Designing a minibinder against a Bradyrhizobium DUF4258 protein

A tryptophan on a strand is the landmark of this site on the DUF4258 domain-containing protein from Bradyrhizobium. The site also includes several glutamates and a helix bearing both greasy and polar side chains.

Target sequence: MISLSRHAQLRARQRGISREMIELMLTNADIEKNVGSHCTLVRVSKRHAKTIMRSDKLSKFALIWSEAQAEVVTVFPIHNTAIGRRYRSRH

Starting binder, 86 residues: SRVQRLLSVLQSTKNYELIRESLLHNEDRVFDILAEEIEEAKTDAELREIISQFLALLKERLGDDEEFARRLAEAQARFDAVRAAA

This is the structural model for those sequences.
């Protein structure tokens, strides 16, 4: 199973994000941003998500990946939040 | 690195067919990532080890796809040249 920090496990559970969804996000990501502390924001654009799954589900969340620990640090919703707006790359 | 992230998914997944289809769908991006990181690996021994493992696992899991295997062989040859020069 892909390594998730304890925090990421809690957040994924709270937000109903499966391990499968996380693996798909990591594999299909077309948007990546260095966010400091050896961490990368990883997400799938709405267009790419619809191409892959005929649904925008993959684009609803982003995750923070630790390059140093090779694990997911957290997951969070992209839309309608201050943190989500900060990391949304298009409009 | 992006190779390390993809390697981590490949090494840990229980959903082999799902991940295989995702990598095939993103074939151009996978090989673009490899090209960039193979170049970076000229000066990074840890990255060379990560790339070596990733190429081996890609060959194991996707080596039966003819077009993917052709591009993988090209990436492997490029990586072998980098490794030999290091």
């Amino acid at each position: 199973m892909i390594s998730l920090s304890r925090h990421a496990q809690l957040r994924a559970r709270q937000r109903g994000i499966s391990r499968e969804m996380i693996e798909l996000m990591l594999t299909n990501a077309d948007i990546e941003k260095n966010v400091g502390s050896h961490c990368t924001l990883v997400r799938v654009s709405k267009r790419h998500a619809k191409t892959i799954m005929r649904s925008d589900k993959l684009s609803k969340f982003a995750l923070i990946w630790s390059e140093a620990q090779a694990e997911v640090v957290t997951v969070f919703p992209i839309h309608n939040t201050a943190i989500g707006r900060r990391y949304r790359s298009r409009h | 690195s992006r190779v390390q992230r993809l390697l981590s998914v490949l090494q840990s997944t229980k959903n082999y067919e799902l991940i295989r289809e995702s990598l095939l769908h993103n074939e151009d991006r996978v090989f673009d990532i490899l090209a960039e990181e193979i170049e970076e690996a000229k000066t990074d021994a840890e990255l060379r080890e990560i790339i070596s493992q990733f190429l081996a696992l890609l060959k194991e899991r996707l080596g039966d796809d003819e077009e993917f295997a052709r591009r993988l062989a090209e990436a492997q040859a490029r990586f072998d040249a980098v490794r030999a020069a290091a």

None of these binders has been made or assayed, and every structure and binding effect below is a prediction.

The starting binder engages through its first two helices and the loop between them. Its R5 lies against target L26, V42 and W65 and forms salt bridges with target E32 and E67, while its second helix runs along the target helix from E20 to N28. Each trial mutates the incumbent, meaning the best design so far, and a mutation is kept only if it improves the prediction.

Trial 1. With S22A, predicted binding is weaker. Binder S22, in helix 2, rests against target T27 and hydrogen-bonds to target N28. Alanine has no hydroxyl to make that bond, which may be why the variant cannot be placed reliably on the target.

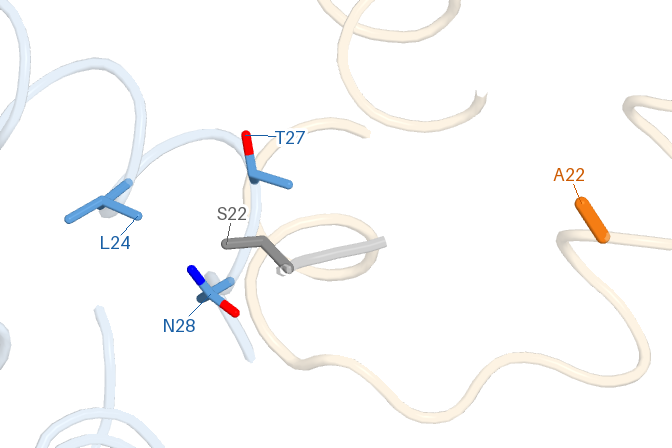
S22A overlaid on the earlier design's pose near target L24, T27 and N28, with the old side chain gray, the new one orange and target residues blue. The close-ups each come from a single predicted structure, whose polar contacts are dashed; the description keeps to bonds found in a majority of the models.

Trial 2. N15H comes out behind in the prediction. Binder N15 sits in the loop between helices 1 and 2, touching target E20. The variant has no trustworthy binding geometry to inspect, so it is only a guess that a rigid ring fits here less easily than a small amide.

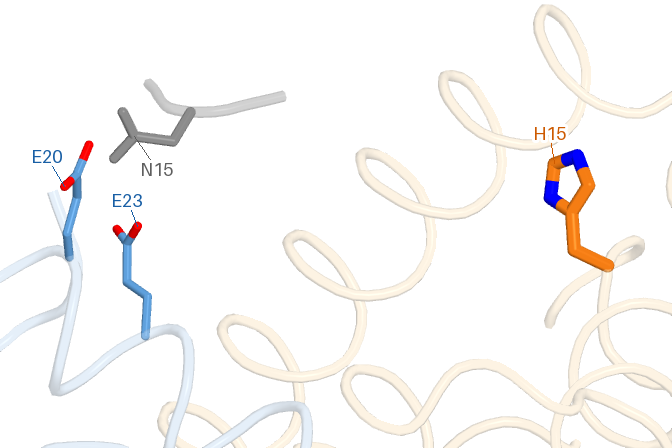
N15H overlaid on the earlier design's pose, with target E20 and E23.

Trial 3. R2S is strongly disfavored by the calculation. At the start of helix 1, binder R2 lies along target E32 and forms a salt bridge with it. Serine offers neither the reach nor the positive charge to suit that glutamate, and the modelled complex becomes uncertain.

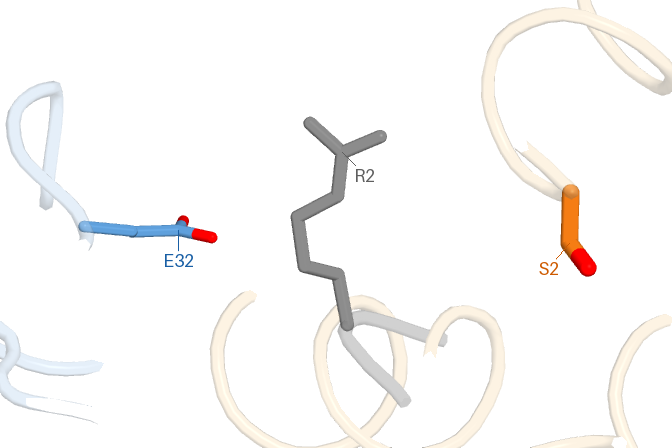
R2S overlaid on the earlier design's pose, with target E32.

Trial 4. Predicted binding is much weaker for L6F. Binder L6, in helix 1, only grazes target L26 and T27, which could suggest room to grow. Yet phenylalanine yields no dependable placement. Its broad, flat ring may crowd the target helix or the binder's own core.

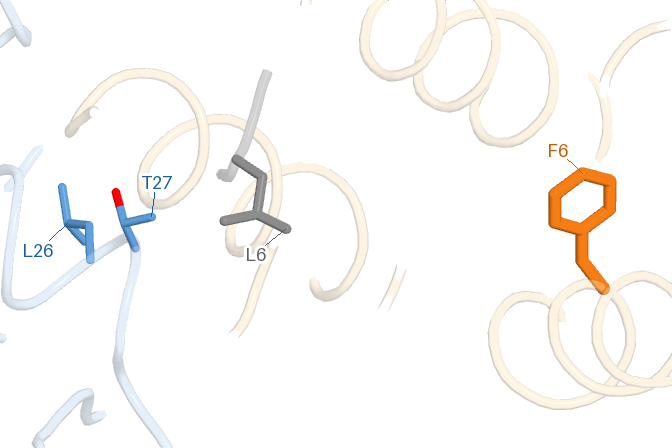
L6F overlaid on the earlier design's pose, with target L26 and T27.

Trial 5. R2N falls far behind in the prediction. Asparagine can hydrogen-bond, but it is short and neutral and cannot replace the salt bridge to target E32. As with serine, the binder's position is left unresolved, suggesting that polarity alone does not substitute for arginine's length and charge.

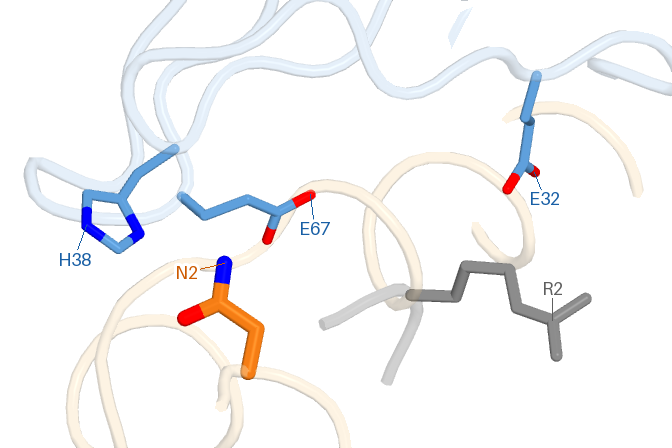
R2N overlaid on the earlier design's pose, with target E32, H38 and E67.

Trial 6. For T43E, predicted binding is much stronger, and this variant becomes the incumbent. Binder position 43, at the far end of helix 2, makes no lasting contact with the target as either threonine or glutamate. Direct contacts therefore do not explain the gain; an effect on the binder's own fold is possible.

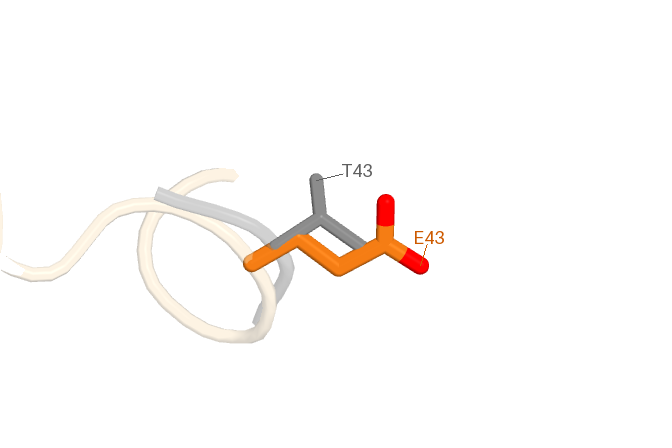
T43E, with no target residue close enough to draw.

Trial 7. The calculation heavily disfavors S12W. Binder S12, at the end of helix 1, nestles against target M1, shares a backbone-to-backbone hydrogen bond with it, and hydrogen-bonds to the backbone of target I2. Tryptophan instead lies against target S3, R19 and E23, with its backbone bonding to R19. Binder N15 also loses the hydrogen bond it makes to target E23 in the incumbent. The large ring apparently trades a close polar fit at the target's N-terminus for less useful contacts.

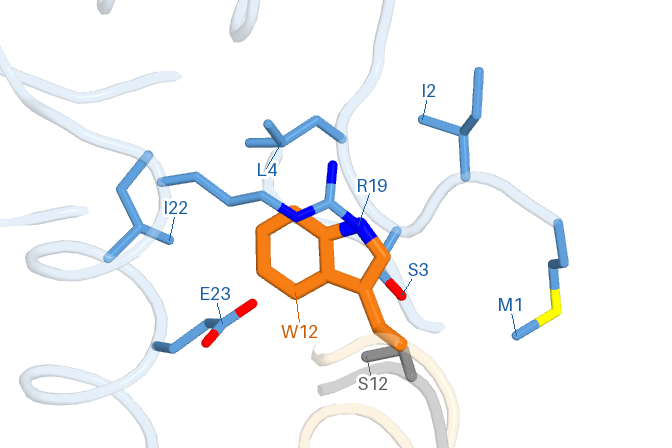
S12W with target M1, I2, S3, L4, R19, I22 and E23.

Trial 8. H25E makes predicted binding much weaker. In the incumbent, binder H25 in helix 2 leans on target T51, whereas glutamate merely brushes target I52. The likely cost is losing the ring's contact and putting a negative charge near a greasy side chain that cannot compensate for it.

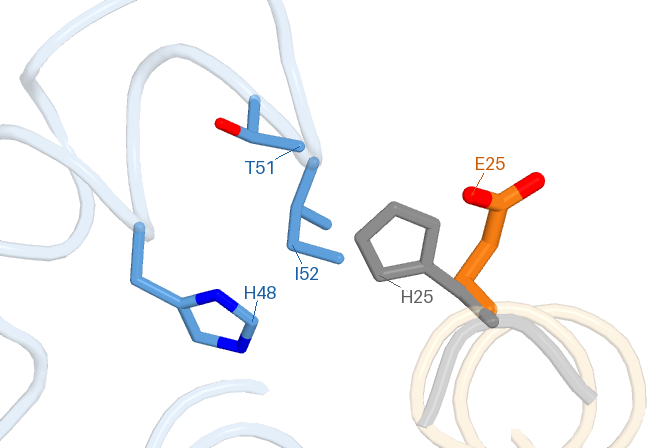
H25E with target H48, T51 and I52.

Trial 9. T13S is disfavored by the calculation. Threonine and serine at this binder loop position both hydrogen-bond to target E23, but with serine, binder I19 loses its contact with that glutamate. Threonine's methyl group may help hold the loop and the start of helix 2 in place, so keeping the hydrogen bond is not the whole story.

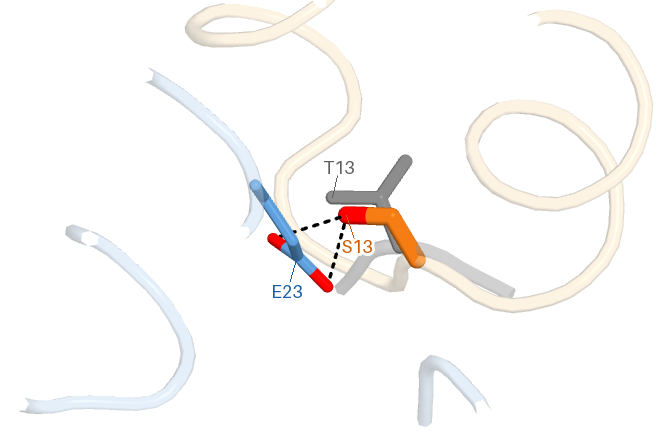
T13S with target E23.

Trial 10. S22L lands well behind the incumbent in the prediction. Leucine gives up the hydrogen bond from binder S22 to target N28, and no credible arrangement of the complex emerges. Like alanine, it offers the target's amide no partner, and its bulk may be an additional problem.

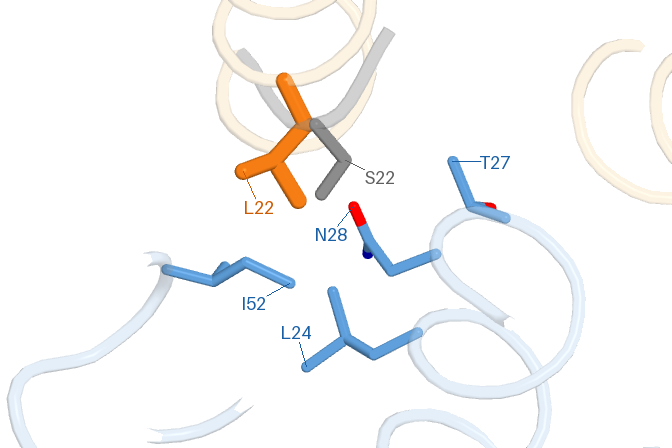
S22L with target L24, T27, N28 and I52.

Trial 11. I38T is favored by the calculation and joins T43E in the new incumbent. Neither isoleucine nor threonine at this position in binder helix 2 touches the target consistently. The side chain becomes smaller and more polar, but the contacts offer no reason why that helps.

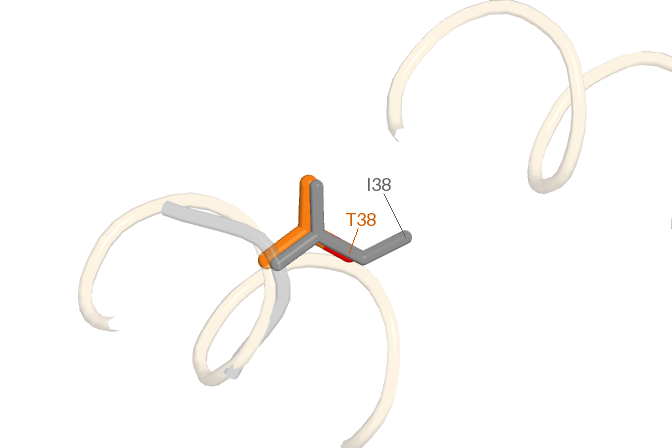
I38T, with no target residue close enough to draw.

Trial 12. E27R leaves predicted binding about the same, and the mutation is not kept. Binder position 27 in helix 2 has no persistent target partner with either charge. Although it neighbors the interface residue N26, it seems indifferent to this reversal.

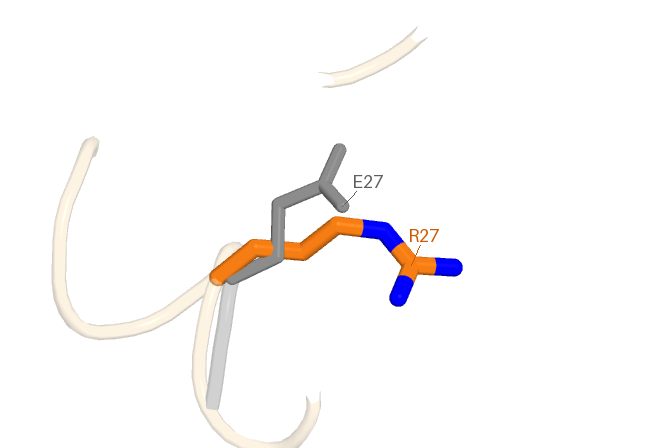
E27R, with no target residue close enough to draw.

Trial 13. S22A, now on the T43E/I38T background, gives much weaker predicted binding. Alanine touches target T27 but loses serine's hydrogen bond to target N28. Binder L23 gains contact with T27 while binder V9 and I19 lose theirs, and binder H25 no longer hydrogen-bonds to target T51. The hydroxyl seems to help set how the binder sits along the target helix, consistent with the earlier trials here.

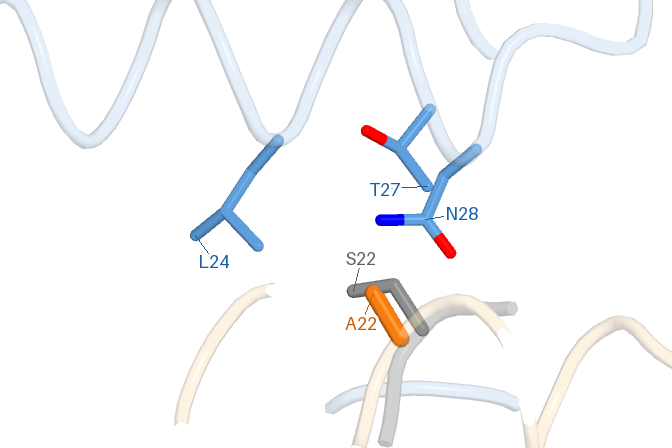
S22A with target L24, T27 and N28.

Trial 14. With E66P the prediction is essentially level, so the incumbent stands. Binder position 66, in helix 4, stays clear of steady target contact before and after. Proline often disrupts helices, but it may be tolerated here because it falls near the beginning of one.

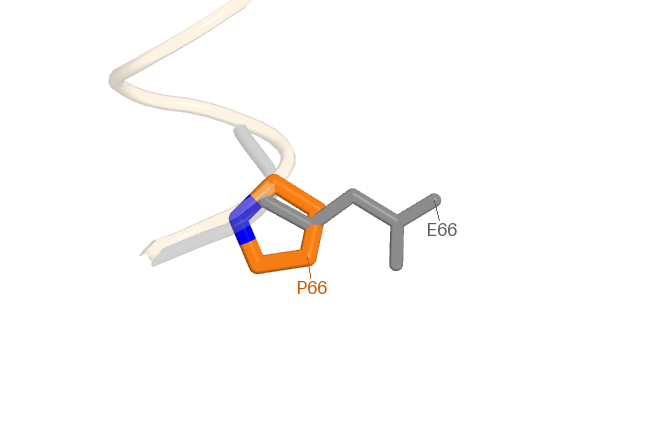
E66P, with no target residue close enough to draw.

Trial 15. A81R comes out behind in the prediction. Neither side chain at this position in binder helix 4 engages the target steadily, yet the hydrogen bond between binder H25 and target T51 disappears. That points to an indirect effect, though the contacts do not show how it travels.

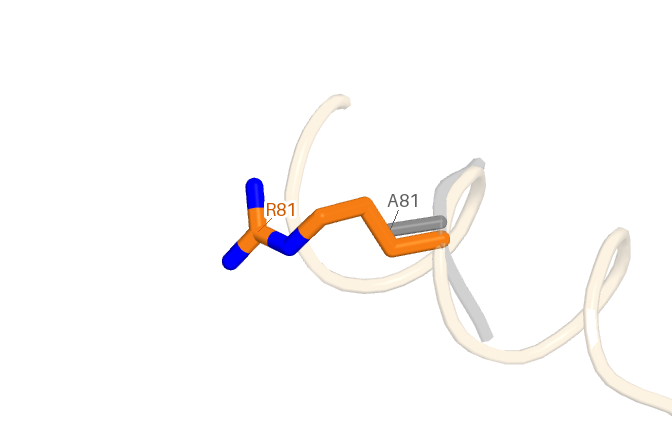
A81R, with no target residue close enough to draw.

Trial 16. Predicted binding is far weaker with L6G. In this incumbent, binder L6 sits against target T27. Glycine removes that side chain and tends to loosen helices, and either effect could explain why the variant finds no convincing position on the target.

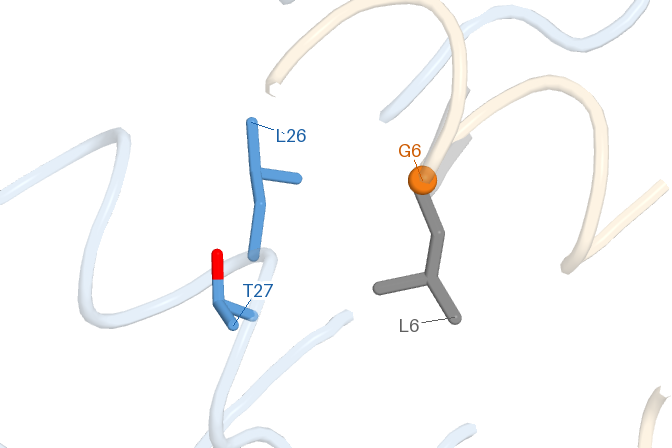
L6G with target L26 and T27.

Trial 17. L6N is strongly disfavored in the prediction. Asparagine still touches target T27, but binder R5 loses its salt bridge to target E67, binder I19 loses contact with T27, and binder H25 loses its hydrogen bond to target T51. Taken with phenylalanine and glycine, this suggests that leucine's size and hydrophobic character support the surrounding interface.

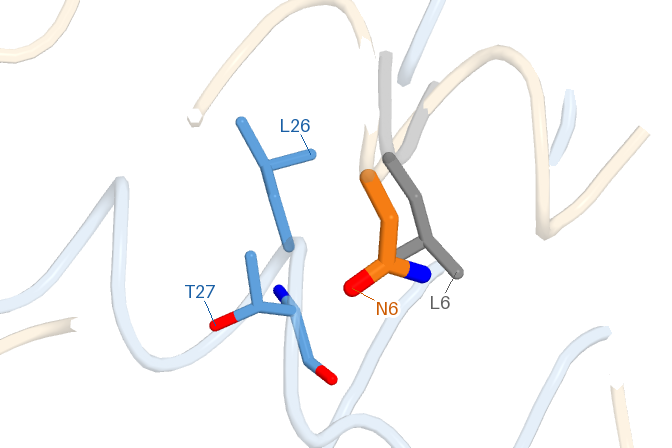
L6N with target L26 and T27.

The best design overall carries I38T/T43E. Its predicted binding is much stronger than that of the starting binder, and its interface is modelled with confidence, although neither mutation makes a steady target contact.

Final binder: SRVQRLLSVLQSTKNYELIRESLLHNEDRVFDILAEETEEAKEDAELREIISQFLALLKERLGDDEEFARRLAEAQARFDAVRAAA

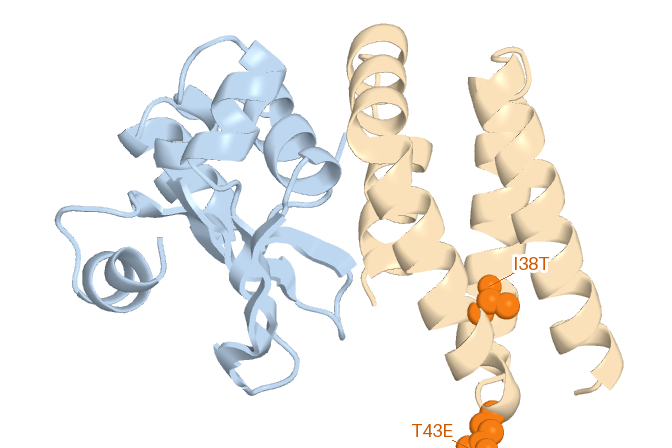
The final complex, with the target pale blue, the binder pale orange and the side chains that differ from the start shown as orange spheres.

For this target, the predictions favor a long, positive side chain at binder position 2, beside target E32, although the final model shows R2 touching it without the original salt bridge. Binder R5 bridges to target E32 and E67 while lying against L26, V42 and W65. Along the target helix, binder L6, V9, L18 and I19 supply hydrophobic contact, with leucine preferred at position 6 over aromatic, polar or absent side chains. R5, V9, L18 and I19 were never mutated, so their roles rest on the models alone.

Around that patch, the calculations favor specific polar partners from the binder: S12 for the target's N-terminal backbone, T13 and N15 for target E23, S22 for target N28, and H25 for target T51. Binder N26, also never mutated, hydrogen-bonds to target N28 and H48. The changes to avoid, by these predictions, are short neutral residues at 2, bulky rings at 6, 12 or 15, trimming T13 to serine, removing the hydroxyl at 22, and glutamate at 25. Away from the interface, the predictions favor keeping T38, E43 and A81, for reasons the contacts leave open.